# Redesigning a nanobody against an MdoG domain protein

The target was a bacterial protein containing the C-terminal domain of MdoG, a periplasmic glucan biosynthesis protein. Its site consisted of β-strands and neighbouring loops bearing charged, polar and hydrophobic side chains.

Target sequence: MPDQNPELGTVQATRTGIGGVVGQPRTYFSWRFAVDFSGGTLSMMDRHAGVEAVVSASRGEVELVSARPLHSINGFRAMFDLVPDDSTDPIDIRLYLRLGTQALTETWLYQYHPPAPEARPL

Starting nanobody, 117 residues: QVQLQESGGGLVQAGGSLRLSCKASGIIFSIYDMTWYRQAPGKERELVALITSEGLPSTVDSVKGRFTISRDNVQNTVYLEMNNLKPEDTAVYYCNANRWELRISYWGQGTQVTVSS

Computed backbone of the complex, before any changes:
């Protein structure tokens, strides 16, 4: 009899920093997020099998979304950049990984506090 | 007309439990992400828990293991079960319904939770 013990992967780490494309001039401010997930069915995926990051933000624009294997944790790293609007109010963000219509992870929740526009590095 | 009505708040001693409810009307409840926020006096409103339209729950680290979010798409209601309450959980708790990609967001009026030591 098959045992079904579906588990959602969980957040292992969140890292942030300046956004943009390496080696290209920056023409606007963005903030980069890297979110590491492991566990659950993620641990059974040897290769990138079409895992997608699903990212939403309450304000601003989300770009450069990816999800790639991170072998050091037997999991995946989701990445995206957030281009905030001109407000300093918090921006709420949620992120999870999926394969097709199947969610693979818990939902990562984050409240980003953008700097004032005049304080943003280019 | 969209309405989100929170209930279940009140005064409780530390270590106690409360169950918050938020009943929605005027939306297709099953397609919204539902979120609980809280706001203590003089502080920013902060995320507490979210449950996606597909029913995938999540909580922030400060309440993980103590709070559980759930939804009932038949009753158009989202719940927040709060256990082992601490004085720092004292806040007005708000229900939110969100369609992120459409920038549609609805808020309830809030329900007060007060945890005494």
């Amino acid at each position: 009899m098959p045992d079904q013990n579906p588990e959602l992967g969980t957040v292992q780490a969140t890292r942030t920093g300046i956004g943009g494309v390496v080696g290209q001039p920056r023409t606007y401010f963005s903030w980069r997020f890297a979110v590491d997930f492991s566990g659950g069915t993620l641990s059974m995926m040897d290769r990138h099998a079409g895992v997608e990051a699903v990212v939403s933000a309450s304000r601003g624009e989300v770009e450069l979304v990816s999800a790639r294997p991170l072998h050091s944790i037997n999991g995946f790293r989701a990445m995206f950049d957030l281009v905030p609007d001109d407000s300093t109010d918090p921006i709420d963000i949620r992120l999870y990984l999926r394969l097709g219509t199947q969610a693979l992870t818990e939902t990562w929740l984050y409240q980003y506090h953008p700097p004032a526009p005049e304080a943003r590095p280019l | 007309q969209v309405q989100l009505q929170e209930s279940g708040g009140g005064l409780v001693q530390a270590g106690g439990s409360l169950r918050l409810s938020c009943k929605a009307s005027g939306i297709i409840f099953s397609i919204y992400d539902m979120t609980w926020y809280r706001q203590a006096p003089g502080k920013e409103r902060e995320l507490v828990a979210l449950i996606t339209s597909e029913g995938l729950p999540s909580t922030v680290d400060s309440v993980k293991g103590r709070f559980t979010i759930s939804r009932d798409n038949v009753q158009n209601t989202v719940y927040l079960e709060m256990n082992n309450l601490k004085p720092e959980d004292t806040a007005v708790y708000y229900c939110n319904a969100n369609r992120w990609e459409l920038r549609i967001s609805y808020w309830g009026q809030g329900t007060q939770v007060t945890v005494s030591s």

Numbering runs sequentially along each chain, without an antibody scheme. At the outset, the binder's CDR1 loop paired Asp33 with target Arg94, CDR2 lay against target Ala103, Thr107 and Leu109, and CDR3 contributed Trp100 and Arg103. All structures and outcomes here were computed, and none was measured in an assay.

## Round 1

Aspartate in place of binder Glu54, with serine in place of Leu56, greatly strengthened predicted binding. Glu54 had only grazed target Tyr96, whereas the shorter Asp54 packed against it, hydrogen-bonded to it and formed a salt bridge with target Arg98. Leu56 had rested on target Ala103; Ser56 instead met target Tyr96 and hydrogen-bonded to Thr105 and Thr107.

Binder Thr52 and Pro57 also gained contacts, although binder Tyr37 and Leu47 lost theirs with target Asp92. The new polar network plausibly explained the gain, but neither substitution could be credited alone. This variant became the reference, the best design so far and the basis for further substitutions.

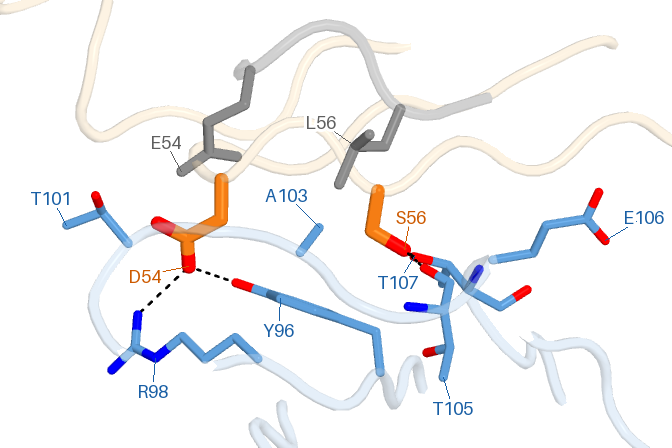
Aspartate in place of Glu54 and serine in place of Leu56, with old side chains gray, new ones orange, and target residues including Tyr96, Arg98 and Thr107 blue. Here and below, any dashes link polar atoms that lie close in one sampled model; the discussion ignores those that don't recur across predictions.

## Round 2

Relative to the reference, phenylalanine in place of binder Asp33 and aspartate in place of Ser56 made the predicted interaction far weaker. The variant could not be placed reliably on the target, so its contacts were unknown. Phenylalanine cannot form Asp33's salt bridge with target Arg94, and aspartate may have disturbed the serine's hydrogen bonds. Neither was kept.

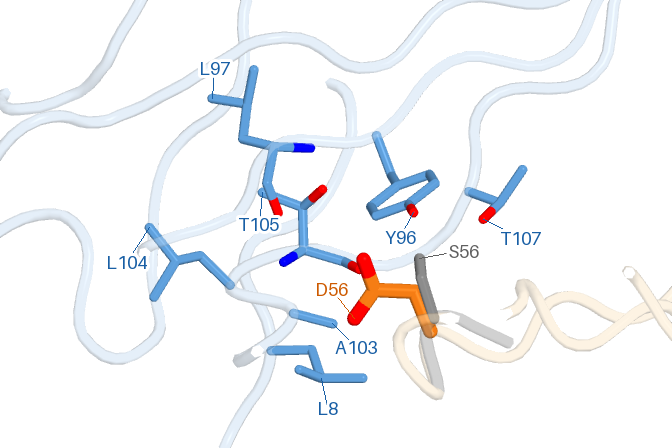
Aspartate in place of Ser56, laid onto the reference pose near target Tyr96, Thr105 and Thr107.

## Round 3

Modelling placed the variant with asparagine in place of binder Asp54 below the reference. Asn54 retained the packing and hydrogen bond with target Tyr96 and added a bond to the backbone of target Thr101, but lost the salt bridge to Arg98. Because the two side chains are nearly the same size, charge was probably what mattered. Asp54 stayed.

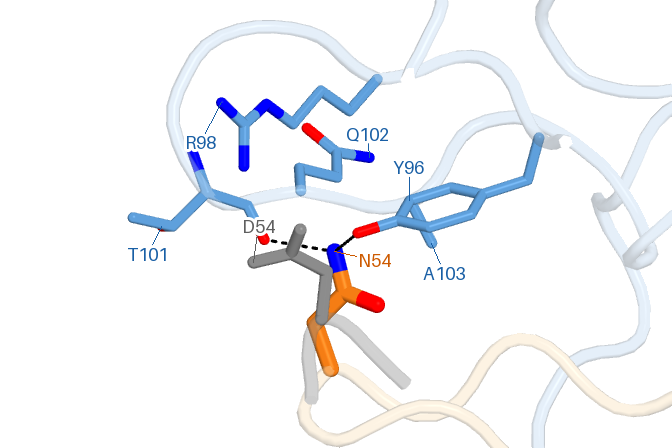
Asparagine in place of Asp54, beside target Tyr96, Arg98 and Thr101.

## Round 4

With valine in place of binder Asp33 and leucine in place of Ser56, predicted engagement with the target faded sharply. No dependable complex emerged. These hydrocarbon side chains could supply neither the salt bridge to target Arg94 nor the serine's hydroxyl bonds, and either loss might have contributed. The reference stood.

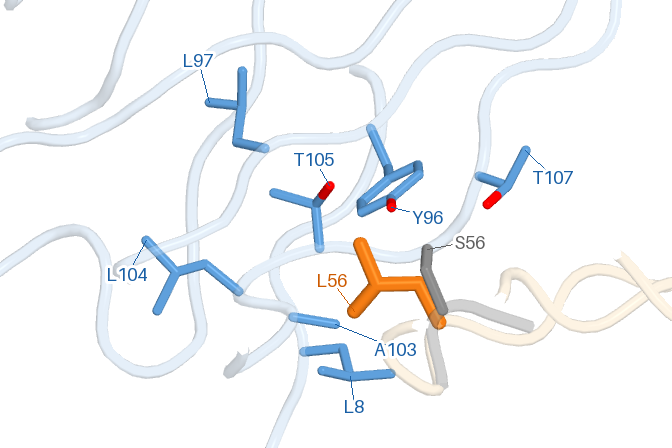
Leucine in place of Ser56, laid onto the reference pose near target Tyr96, Ala103 and Thr107.

## Round 5

For the variant with glutamate in place of binder Asp54 and valine in place of Trp100, computed binding was far weaker than that of the reference. Its position on the target was uncertain. Trp100 had covered target Ser56, Ala57, Ser58, Asp92 and Arg94, a patch probably too broad for valine, while the longer glutamate may have fitted poorly beside target Tyr96 and Arg98. Both substitutions were dropped.

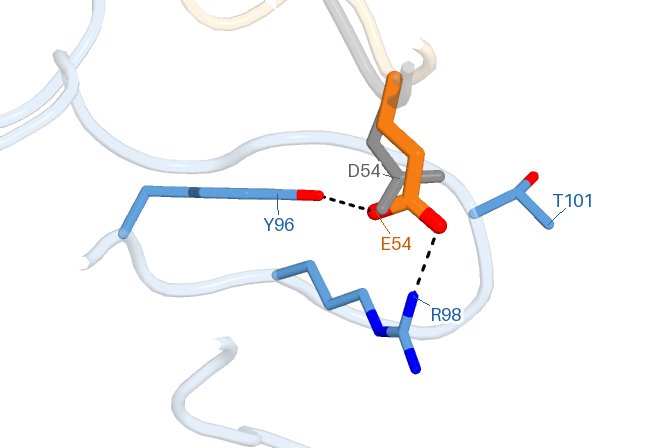
Glutamate in place of Asp54, with target Tyr96, Arg98 and Thr101.

## Round 6

Glycine in place of binder Ser58 was predicted to favor complex formation. The serine had packed against target Thr107 and Leu109 and hydrogen-bonded to the Thr107 backbone, whereas glycine hardly reached either residue. However, binder Tyr37 and Leu47 regained their packing on target Asp92, and Tyr37 its hydrogen bond.

Removing a side chain may have let the nanobody framework settle against the target, trading local contacts for more useful ones elsewhere. This variant, carrying Asp54, Ser56 and Gly58, became the reference.

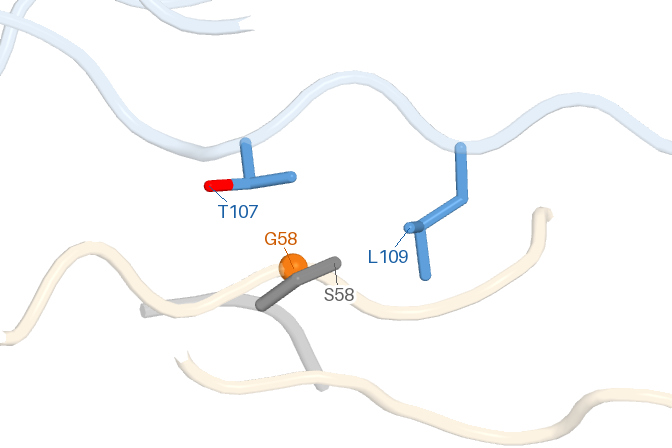
Glycine in place of binder Ser58, opposite target Thr107 and Leu109.

## Round 7

Leucine in place of binder Ser56, with lysine in place of Arg103, weakened predicted binding. Leu56 packed against target Leu8, Tyr96 and Ala103, but only its backbone still hydrogen-bonded to Thr107. Lys103 kept the bond to the backbone of target Gly60 and lost the salt bridge to Glu61. Binder Asp54 also parted from target Tyr96. Gains elsewhere, including a salt bridge from binder Lys64 to target Glu106, apparently did not compensate, and the pair was discarded.

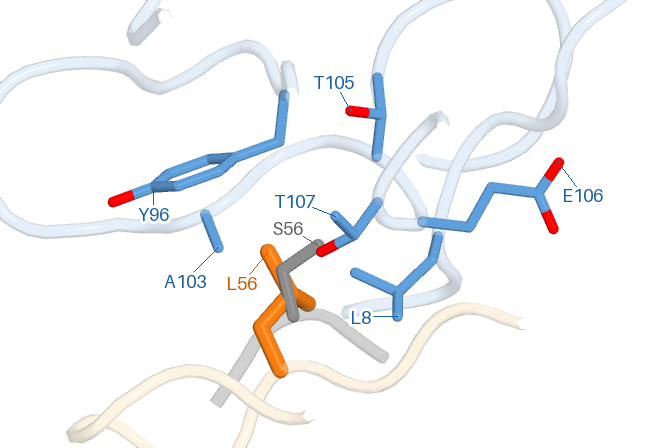
Leucine in place of Ser56, among target Leu8, Tyr96, Ala103 and Thr107.

## Round 8

Relative to the reference, valine in place of binder Pro57 and isoleucine in place of Thr59 made the modelled interaction weaker. Val57 preserved the backbone hydrogen bond with target Thr107 but lacked proline's packing on target Leu8. Position 59 remained peripheral, while binder Val60 lost target Leu109 and binder Trp100 lost target Arg94. Looser packing was a possible cause, and neither substitution was retained.

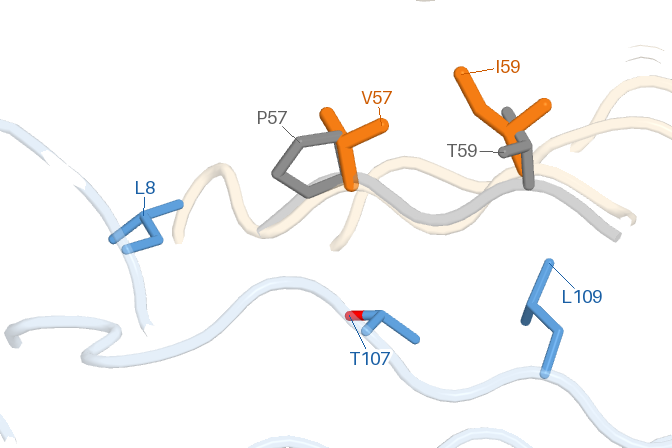
Valine in place of Pro57 and isoleucine in place of Thr59, with target Leu8, Thr107 and Leu109.

## Round 9

Modelling placed aspartate in place of binder Ser56, combined with arginine in place of Pro57, below the reference. Asp56 still bonded to target Thr107 but gave up Thr105 and Tyr96, lying instead against Ala103 and the like-charged Glu106. Arg57 did not pack on target Leu8, and binder Asp54 lost its salt bridge. The cost may therefore have been spread across CDR2. The reference was unchanged.

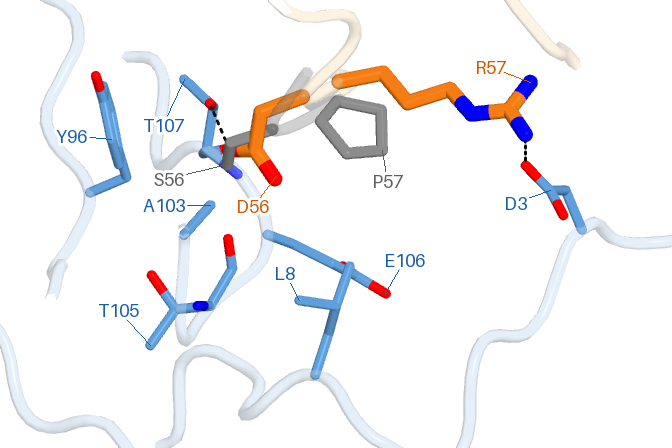
Aspartate in place of Ser56 and arginine in place of Pro57, near target Leu8, Glu106 and Thr107.

## Round 10

With asparagine in place of binder Thr52 and tyrosine in place of Gly58, expected engagement fell steeply. Asn52 stayed against target Tyr96 and exchanged packing on Thr107 for a hydrogen bond. Tyr58 packed against target Thr107 and Leu109, but binder Tyr37 and Leu47 lost target Asp92. The bulky ring may have propped the framework away, although its effect was not isolated. Both were set aside.

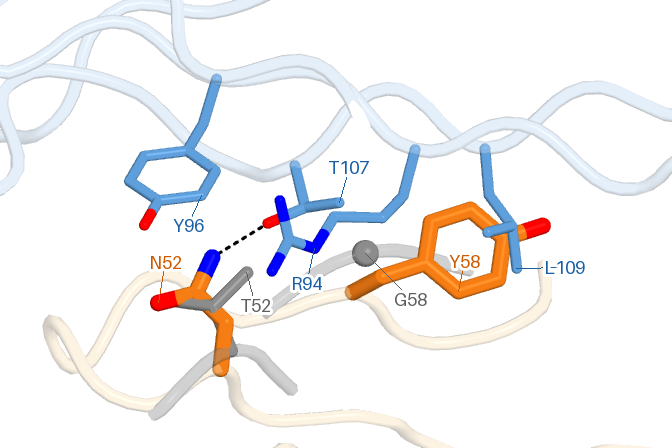
Asparagine in place of Thr52 and tyrosine in place of Gly58, with target Tyr96, Thr107 and Leu109.

## Round 11

For the variant with tyrosine in place of binder Asp54, predicted binding was weaker than that of the reference. The ring lay against target Tyr96 and Thr101, without the hydrogen bond to Tyr96 or the salt bridge to Arg98. As with asparagine, neutral contacts seemed a poor exchange for a charge pair, and Asp54 remained.

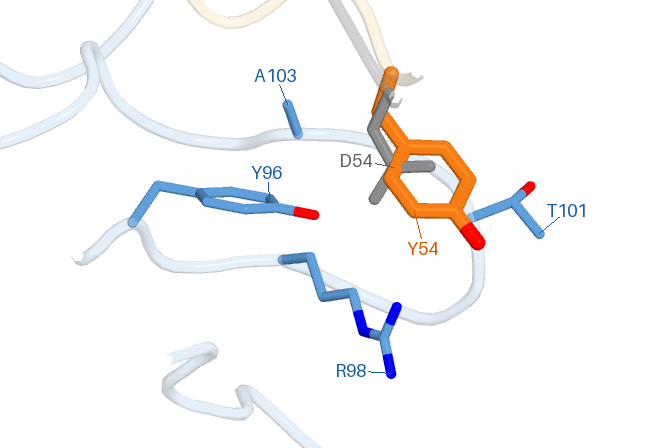
Tyrosine in place of Asp54, beside target Tyr96, Arg98 and Thr101.

## Round 12

Alanine in place of binder Gly58 was predicted to disfavor complex formation. Its methyl group packed against target Thr107 and Leu109, yet binder Tyr37 and Leu47 again lost target Asp92. Serine and tyrosine had accompanied the same loss, suggesting that, with Asp54 and Ser56 present, even a small side chain here held the framework off. Glycine was retained.

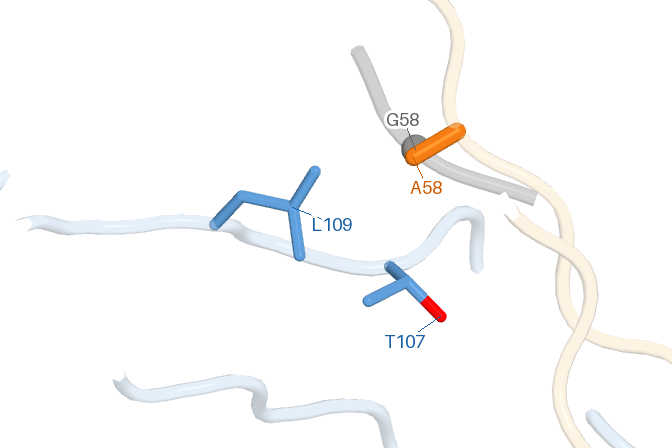
Alanine in place of Gly58, opposite target Thr107 and Leu109.

## Round 13

Methionine in place of binder Pro57 weakened computed binding. The backbone bond with target Thr107 survived, but the contact with target Leu8 disappeared, as did that between binder Val60 and target Leu109. The valine and arginine variants had shared these losses, so proline's rigid ring may have both provided packing and shaped the adjoining chain. Pro57 stayed.

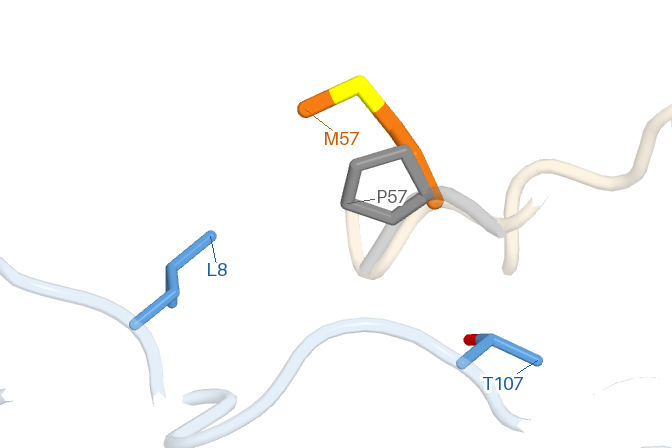
Methionine in place of Pro57, with target Leu8 and Thr107.

## Round 14

Relative to the reference, phenylalanine in place of binder Ser56 made the predicted interaction weaker. Phe56 packed against target Tyr96 and Ala103 and kept its backbone bond to Thr107, but the hydroxyl bonds were gone. Binder Asp54 also lost target Tyr96 and Arg98, suggesting that bulk at position 56 displaced a useful neighbour. Serine was kept.

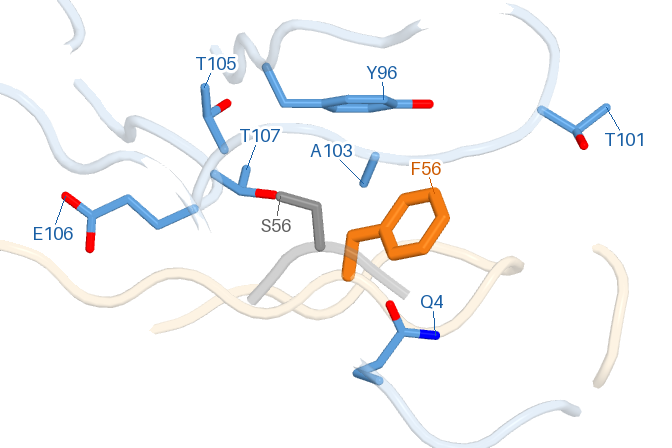
Phenylalanine in place of Ser56, among target Tyr96, Ala103, Thr105 and Thr107.

## Round 15

Modelling put glycine in place of binder Ser56, together with leucine in place of Trp100, far below the reference. Gly56 retained only a backbone bond to target Thr107. Leu100 covered part of the tryptophan's patch but no longer reached target Asp92 or Ile93. Trimming both loops probably outweighed new contacts, such as a hydrogen bond from binder Asn98 to target Arg94. Neither substitution was carried forward.

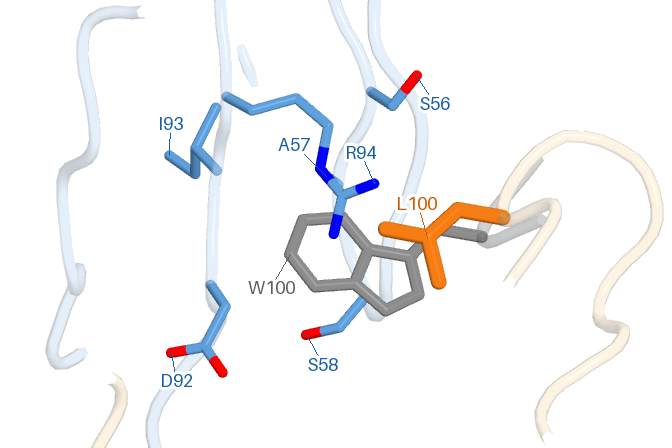
Leucine in place of Trp100, against target Ser56, Ala57, Ser58, Asp92, Ile93 and Arg94.

## Round 16

With lysine in place of binder Leu50 and aspartate in place of Ser56, predicted engagement dropped greatly. No trustworthy arrangement was obtained, so new contacts could not explain the result. Leu50 had packed against target Arg94 and Leu109, where lysine would presumably face a like charge and a hydrophobic surface. Aspartate may also have upset the serine's network. Both were rejected.

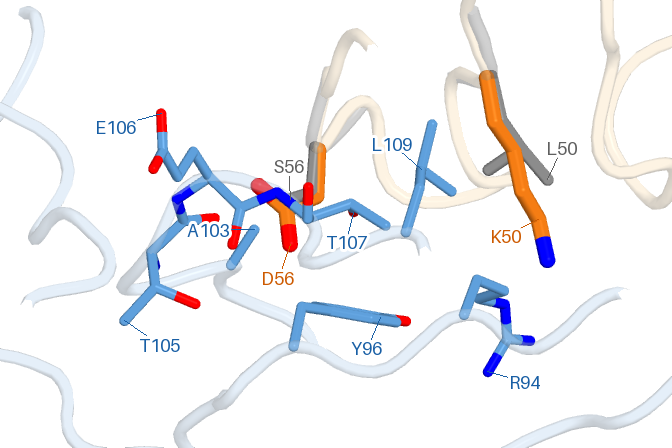
Lysine in place of Leu50 and aspartate in place of Ser56, laid onto the reference pose near target Arg94, Thr107 and Leu109.

## The final design

The best design was that of round 6, with Asp54, Ser56 and Gly58. Its interface was modelled with confidence, and its predicted binding far exceeded that of the starting nanobody.

Final sequence: QVQLQESGGGLVQAGGSLRLSCKASGIIFSIYDMTWYRQAPGKERELVALITSDGSPGTVDSVKGRFTISRDNVQNTVYLEMNNLKPEDTAVYYCNANRWELRISYWGQGTQVTVSS

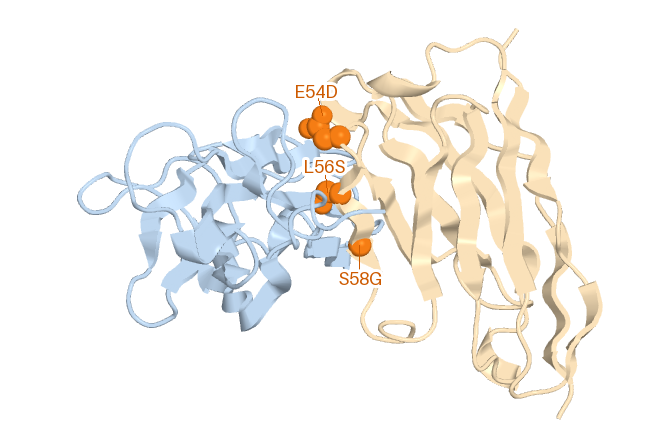
The final complex, with the target pale blue, the binder pale orange and the side chains changed from the start as orange spheres.

## What the target wants from a binder

The predictions favored a compact, polar CDR2. Binder position 54 needed a short acid beside target Tyr96 and Arg98, and position 56 a small hydroxyl side chain for target Thr105 and Thr107. Proline suited position 57, against target Leu8. Glycine suited position 58, apparently by letting binder Tyr37 and Leu47 reach target Asp92.

The favored interface also kept an acid at binder position 33 for target Arg94, leucine at 50 against target Leu109, a broad aromatic ring at 100 and arginine at 103 for target Glu61. These positions were altered only in double substitutions, so their individual importance was less certain.

The predictions argued against neutralizing position 54, enlarging 56, replacing the proline or adding a side chain at 58. Extra local packing repeatedly failed to make up for polar contacts lost across the interface.